Mutating a minibinder against an Hpt domain

The starting design was a 63-residue minibinder with three helices and an acidic N-terminal tail, and it could not be placed with any confidence on its target, an Hpt domain-containing protein from Fournierella sp. All structures and binding changes described here came from computation, not from experiments.

Target sequence: MSENNYEALLGCGFDPKEALERFMNNQALLEKFLGKFLEDPTYSALCGAMERSDSAEAFRCVHTIKGVAGNLALHGLYDAACRLTETLRGAQSMEQAEQRGAGAAFDALCKQYTDTCDAIKSCIER

Starting binder: DDDDDEESPELFQRSAEVMLRWFREIVGDNELPILKAMLKNMPLSKFMRKAIKEYIKEQEAKQ

Backbone model:
């Protein structure tokens, strides 16, 4: 296995050994899933839900991002998604979620998502 | 370990649906046999194993 293939992603907390084990040690398969992650509309949906103050939909979107990031061993994004998830859990309004820190947690998630996507492109597009 | 004892099946289902859609798009027409082979032969995460089992159950129920 070539650790150099994933060097950009290591800075985002990606664990290539863990990820490959989950994907049958099949590098081509793993990279196809990382490519699908780049195309996935869930992040856009989260951003839209946050913009229109729909805390229930934002919660569902970020919980989805959490699950996907966990399965791909994208631990930096996973941790940021966990934090936003908890500010939104059971919130009756976006105002309540903001009082719990949803704004800062969302900003951190957006940075992690952007950095993770850039790192994925660097690894699979050469 | 991110197992939330409080998570509803419906919430868990959304992330599983994303991953299963990607499996289908990557593996094409043979998705159910490939998914069954993965359950039988591979070390899958708890999350992925549950998601695949529920998807197969749903698809077979549509017969």
């Amino acid at each position: 296995m070539s650790e150099n293939n994933y060097e950009a992603l290591l800075g985002c907390g990606f664990d290539p050994k863990e990820a490959l084990e989950r994907f049958m040690n099949n590098q081509a398969l793993l990279e196809k899933f990382l490519g699908k992650f780049l195309e996935d509309p869930t992040y856009s949906a989260l951003c839209g839900a946050m913009e229109r103050s729909d805390s229930a939909e934002a919660f569902r979107c970020v919980h989805t991002i959490k699950g996907v990031a966990g399965n791909l061993a994208l631990h930096g994004l996973y941790d940021a998604a966990c934090r936003l998830t908890e500010t939104l859990r059971g919130a009756q309004s976006m105002e309540q979620a903001e009082q719990r820190g949803a704004g800062a947690a969302f900003d951190a998630l957006c940075k992690q998502y952007t950095d993770t996507c850039d790192a994925i492109k660097s690894c699979i597009e050469r | 370990d991110d197992d939330d004892d409080e998570e509803s099946p419906e919430l868990f289902q959304r992330s599983a649906e994303v991953m299963l859609r990607w499996f289908r798009e990557i593996v094409g027409d043979n998705e159910l046999p490939i998914l069954k082979a993965m359950l039988k032969n591979m070390p899958l995460s708890k999350f992925m194993r549950k998601a695949i089992k529920e998807y197969i159950k749903e698809q077979e129920a549509k017969q």

Each mutant was made from the best design so far, the baseline, and compared with it. Residues belong to the binder unless assigned to the target.

R14L/V18F changed two helix 1 residues, neither with a reliable partner on the target. This mutant lost predicted affinity. It still had no settled position, so no contacts could explain why the more hydrophobic helix fared worse.

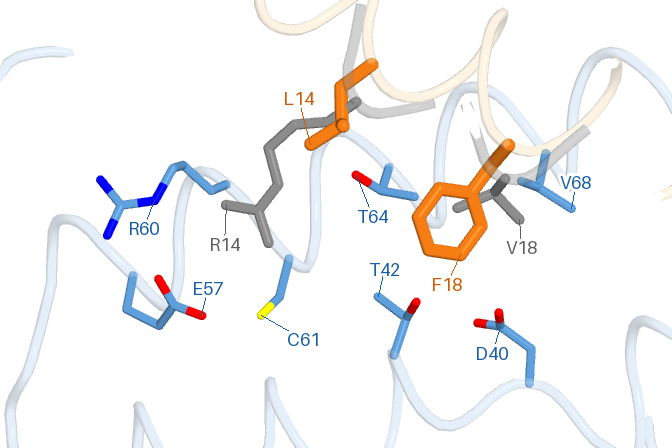
V18F and R14L near target Asp40, Glu57, Arg60, Thr64 and Val68, with old side chains gray, new ones orange and target residues blue. The close-ups each come from a single predicted structure, whose polar contacts are dashed; the text counts only contacts that most of the models share.

F23L/K46Y altered Phe23 in helix 1 and Lys46 in helix 3, whose contacts were likewise undefined. Benchmarked against the start, it ranked higher for predicted binding and became the baseline. The binder could now be placed, with Leu23 against target Phe33, while Tyr46 found no consistent partner. Leucine may have fitted that ring better than phenylalanine, though the two mutations were not separated.

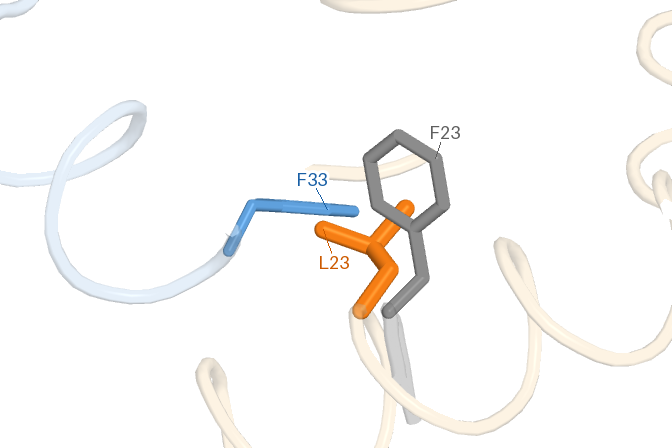
F23L beside target Phe33.

R14N/L23I replaced Arg14, which lay against target Arg60 despite their shared charge, and Leu23, on target Phe33. The pair made little difference to modelled binding, and the baseline stood. Ile23 kept the contact with target Phe33, and Asn14 just grazed target Thr64. Any relief from charge repulsion may have been offset by lost packing.

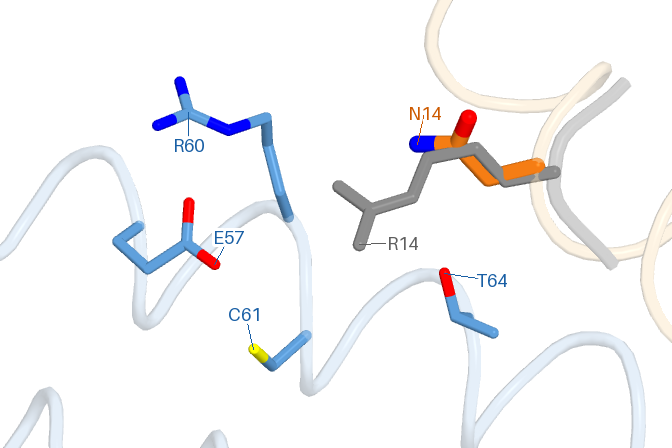
R14N with target Glu57, Arg60, Cys61 and Thr64.

M19I/I26Y changed Met19, which touched target Phe33, Val68 and Asn71, and Ile26, which rested on target Lys32, Phe33 and Lys36. It left the predicted hold far looser, and the binder no longer docked reliably. A branched isoleucine may not have reached where flexible methionine did, or tyrosine may have been too bulky for its site.

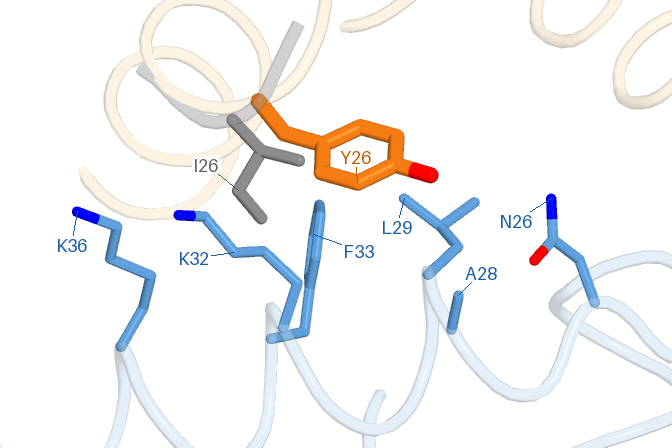
I26Y with target Leu29, Lys32, Phe33 and Lys36.

D4E/E7Y/M38V involved the tail and helix 2. Asp4 and Glu7 both formed salt bridges with target Arg89, Glu7 also hydrogen-bonded to target His63, and Met38 lay on target Met24. The prediction was that binding would be essentially untouched, so the baseline stayed. Glu4 and Tyr7 made no lasting contacts and Val38 only brushed the target, but Asp3 picked up target Arg89, suggesting that the tail's acids could stand in for one another.

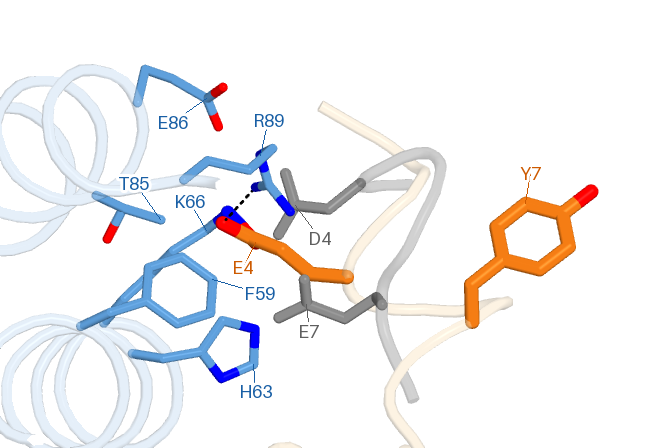
D4E and E7Y with target His63, Glu86 and Arg89.

E7K/M38L reversed the charge of Glu7, the partner of target His63 and Arg89, and swapped the methionine on target Met24 for leucine. The mutant roughly kept its predicted affinity and was not carried forward. Leu38 preserved the packing and Lys7 made no steady contact. Asp5 took over both of Glu7's partners, which probably cushioned the change.

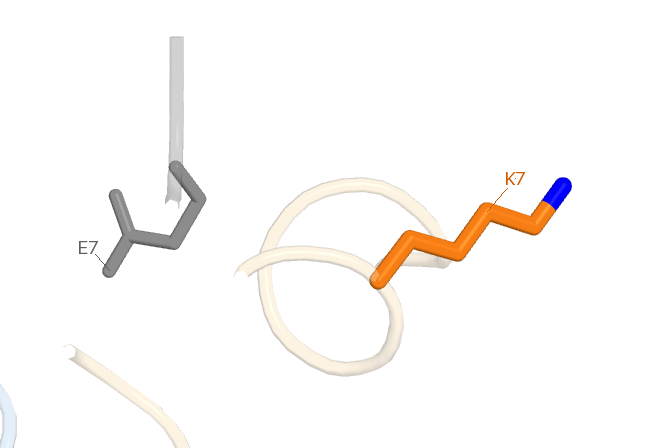
E7K, with the old binder laid onto the new pose and no target residue near enough to draw.

M42A trimmed a residue in the loop after helix 2 that lay across target Arg22, Phe23 and Met24. It ranked above the baseline for computed binding and was kept. Ala42 touched only target Arg22, while Pro43 gained target Glu21 and Met19 gained target Leu72. A small side chain here may have let the rest of the binder settle more comfortably.

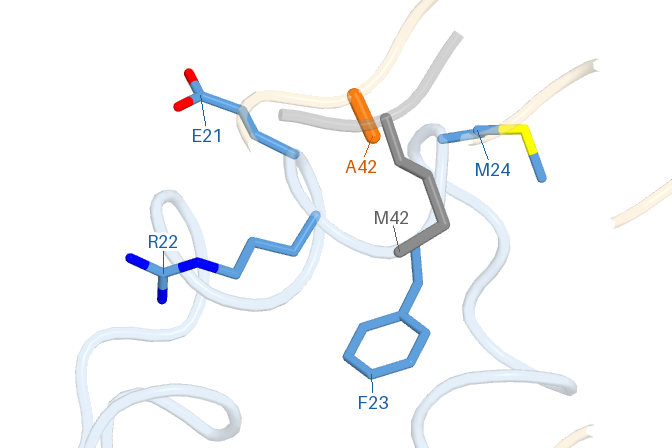
M42A with target Glu21, Arg22, Phe23 and Met24.

D4E/S15E/A37M changed Asp4, by now only brushing target Arg89, along with Ser15 on target Gly67 and Ala37 on target Met24. It did not appreciably change predicted binding and was set aside. Glu4 had no stable partner, and Met19 lost target Leu72. Glu15 and Met37 kept their predecessors' contacts, so both sites seemed to have room for longer side chains.

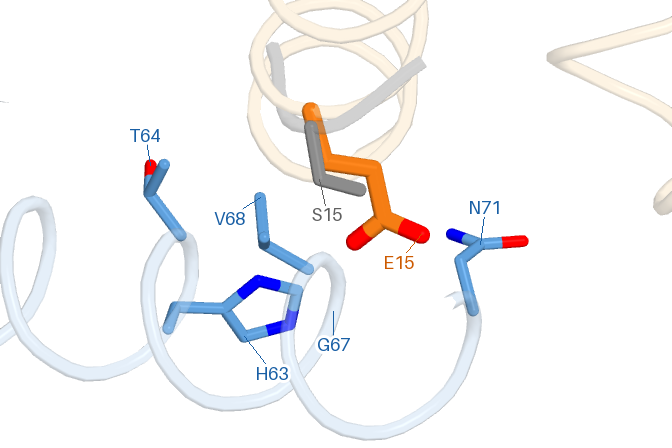
S15E with target His63, Thr64, Gly67, Val68 and Asn71.

D2L/G28K replaced two loop residues that had no persistent contact with the target. It left the modelled hold far tighter and became the baseline. Leu2 settled on target Gly70, where the absence of a side chain can let a hydrophobic group approach the backbone, and Lys28 skimmed target Lys32. Helix 1 traded a few packing contacts for hydrogen bonds from Ser15 to target Thr64 and Trp22 to target Asp40, and Val18 also met that threonine. Some of the benefit probably came from this reseating.

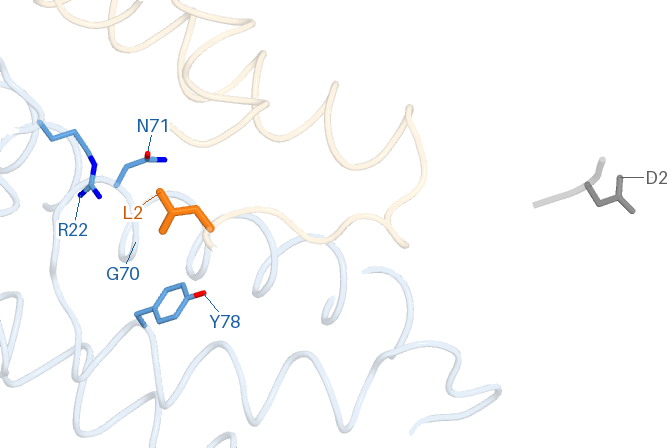
D2L with target Arg22, Gly70, Asn71 and Tyr78, the old binder laid onto the new pose.

L23V/I34A/A37Q altered Leu23 on target Phe33, Ile34 on target Met24 and Asn26, and Ala37 on the same methionine. By the prediction, binding would be severely compromised. Val23 still reached its partner, but Ala34 lost target Asn26 and Gln37 disengaged. The Trp22 hydrogen bond also went, as did the polar links from Ile26 and Glu31 to target Lys32. Shrinking two hydrophobic side chains may have underfilled the interface, although the glutamine could also have been responsible.

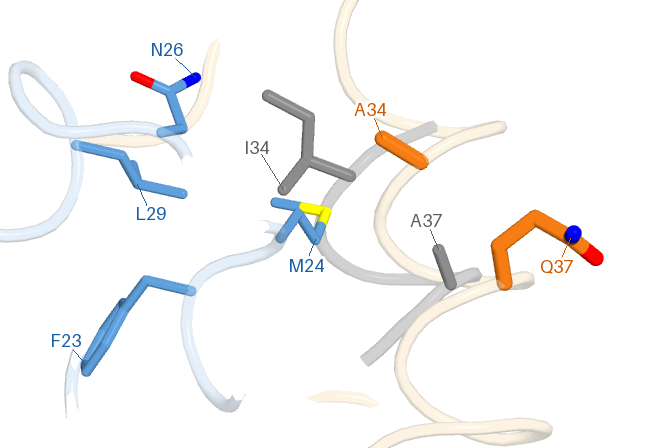
I34A and A37Q with target Phe23, Met24, Asn26 and Leu29.

L11R/R14K changed Leu11, nestled against target Phe59, Arg60 and His63, and Arg14, which now formed a salt bridge with target Glu57. The mutant lost predicted affinity. Arg11 brought a positive charge close to target Arg60, Lys14 failed to keep the salt bridge, and the Ser15 and Trp22 hydrogen bonds disappeared. Poorer charge matching was a plausible cause.

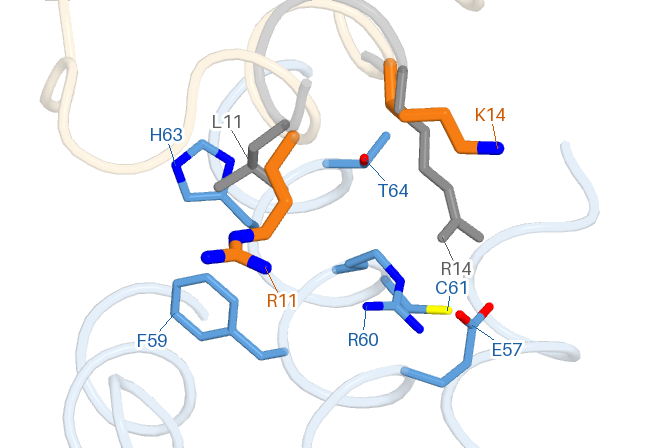
L11R and R14K with target Glu57, Phe59, Arg60 and His63.

E7Q/L11F neutralized Glu7, still paired with target His63 and Arg89, and put a ring in Leu11's place against target Phe59, Arg60 and His63. Set against the baseline, it ranked lower for predicted binding. Phe11 kept those neighbours and Asp5 again covered for Glu7, but Ser15 and Val18 lost target Thr64. Since earlier baselines had tolerated losing Glu7, the bulkier ring was the likelier cause, though it was not tested alone.

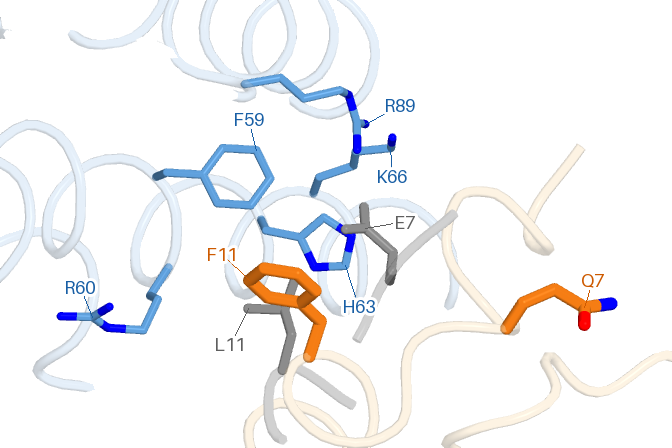
L11F and E7Q with target Phe59, Arg60, His63 and Arg89.

M38I changed only Met38, which in this baseline lay on target Phe23. It badly hurt predicted binding. Ile38 touched target Met24 instead, and helix 1 lost its hydrogen bonds to target Thr64 and Asp40. Valine and leucine had been tolerated here in earlier combinations, so methionine's reach apparently mattered once the binder had reseated.

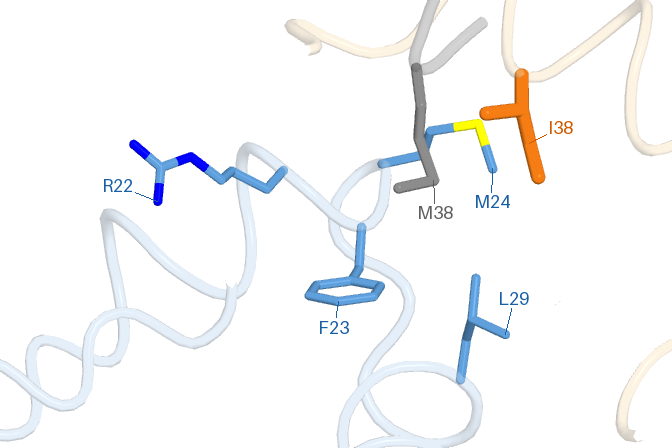
M38I with target Arg22, Phe23, Met24 and Leu29.

L2D returned the leucine on target Gly70 to the original aspartate. It left the computed hold looser. Asp2 found no regular partner, although Phe47 gained target His63. Because Lys28 stayed in place, this mutant isolated a contribution from Leu2, probably as a hydrophobic tether for the tail.

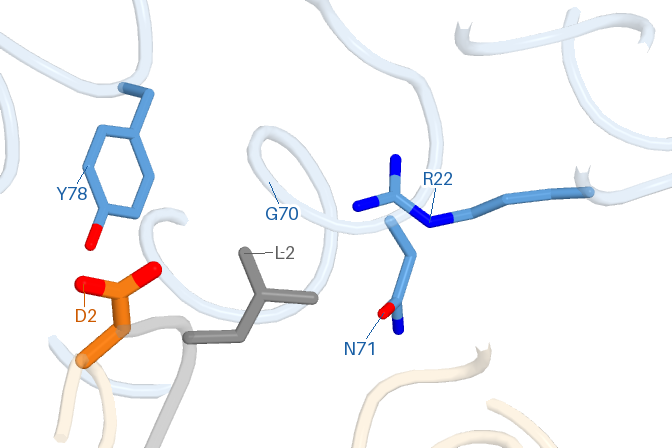
L2D with target Arg22, Gly70, Asn71 and Tyr78.

L2Y/E31Q replaced Leu2, on target Gly70, and Glu31, which formed a salt bridge with target Lys32. With these mutations, binding was expected to suffer. Tyr2 only grazed target Tyr78, Gln31 scarcely reached target Asn26, and Ile26 lost its backbone hydrogen bond to target Lys32. Either the weaker tail contact or the missing charge pair could have accounted for it.

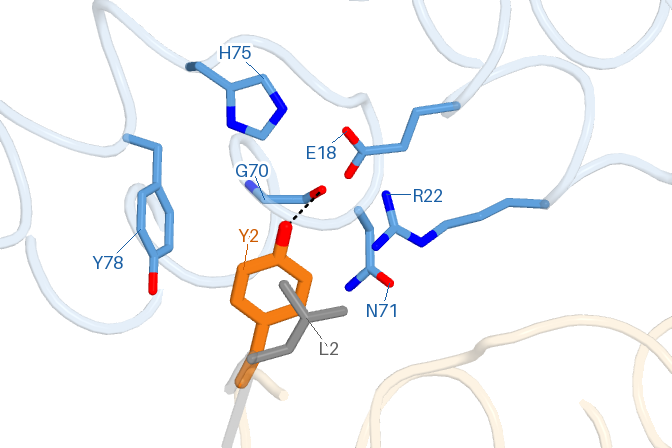
L2Y with target Arg22, Gly70, His75 and Tyr78.

E25L removed a helix 1 glutamate that paired with target Lys36. The mutant kept about the same predicted affinity, and the baseline retained Glu25. Leu25 lay against the same lysine, whose long aliphatic stem probably offered enough packing to replace the salt bridge.

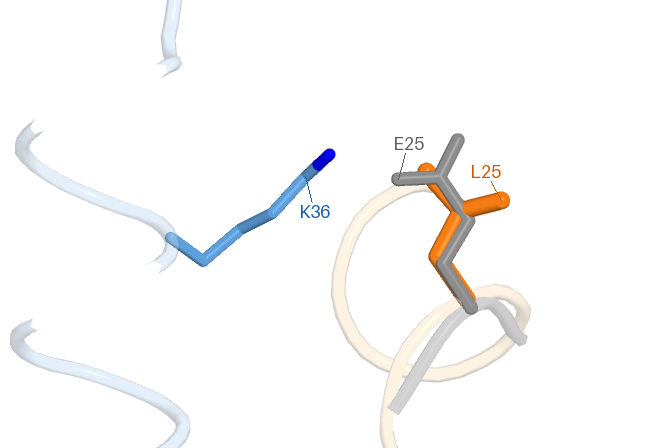
E25L beside target Lys36.

S15E/I34T/K36R changed Ser15, hydrogen-bonded to target Thr64, Ile34, on target Met24 and Asn26, and the binder's own Lys36, which had no steady partner. It ranked above the baseline for predicted binding and was kept. Glu15 hydrogen-bonded to target His63 and the backbone of target Thr64. Thr34 retained isoleucine's partners, reached target Leu29 and added a hydrogen bond to target Asn26, while Arg36 stayed unengaged. The new polar contacts were a plausible reason, but no mutation was isolated, and S15E had earlier been part of a neutral mutant.

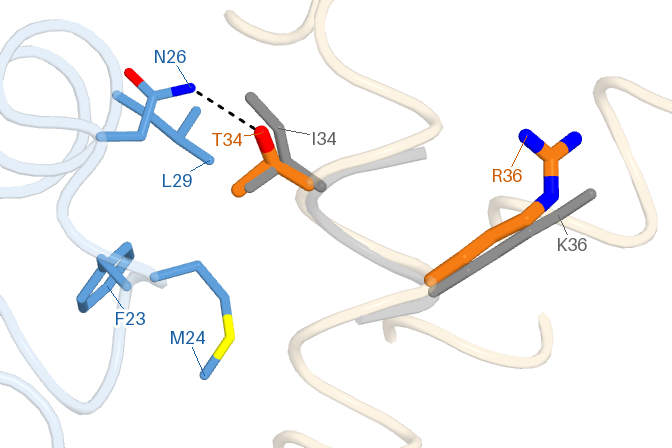
I34T and K36R with target Phe23, Met24, Asn26 and Leu29.

That mutant was the best design overall. It carried D2L/S15E/F23L/G28K/I34T/K36R/M42A/K46Y, had a confidently modelled interface and ranked far above the start for predicted binding.

Final binder: DLDDDEESPELFQREAEVMLRWLREIVKDNELPTLRAMLKNAPLSYFMRKAIKEYIKEQEAKQ

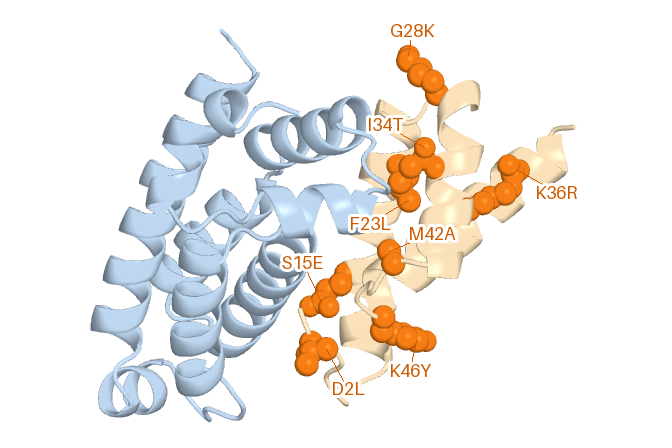
The final complex, with the target pale blue, the binder pale orange and side chains that differ from the start as orange spheres.

Taken together, the predictions favored a hydrophobic centre around target Phe33, built from Met19, Trp22, Leu23, Ile26 and Met48, with isoleucine also tolerated at position 23. To either side, they favored leucine at 11 against target Phe59 and His63, and a flexible methionine at 38 reaching target Phe23. A small residue at 42 and a leucine at 2 each had support from a single mutation, although Leu2 was not among the final model's steady contacts.

Around that centre, the preferred design matched polar groups: Arg14 to target Glu57, Glu15 to target His63 and Thr64, Trp22 to target Asp40, Glu31 to target Lys32 and Thr34 to target Asn26. Positions 4 and 25 were more forgiving. The predictions argued directly against isoleucine at 38 and aspartate at 2, and, from combined mutations only, against arginine or phenylalanine at 11, isoleucine at 19 with tyrosine at 26, and shrinking 23 and 34 alongside a glutamine at 37.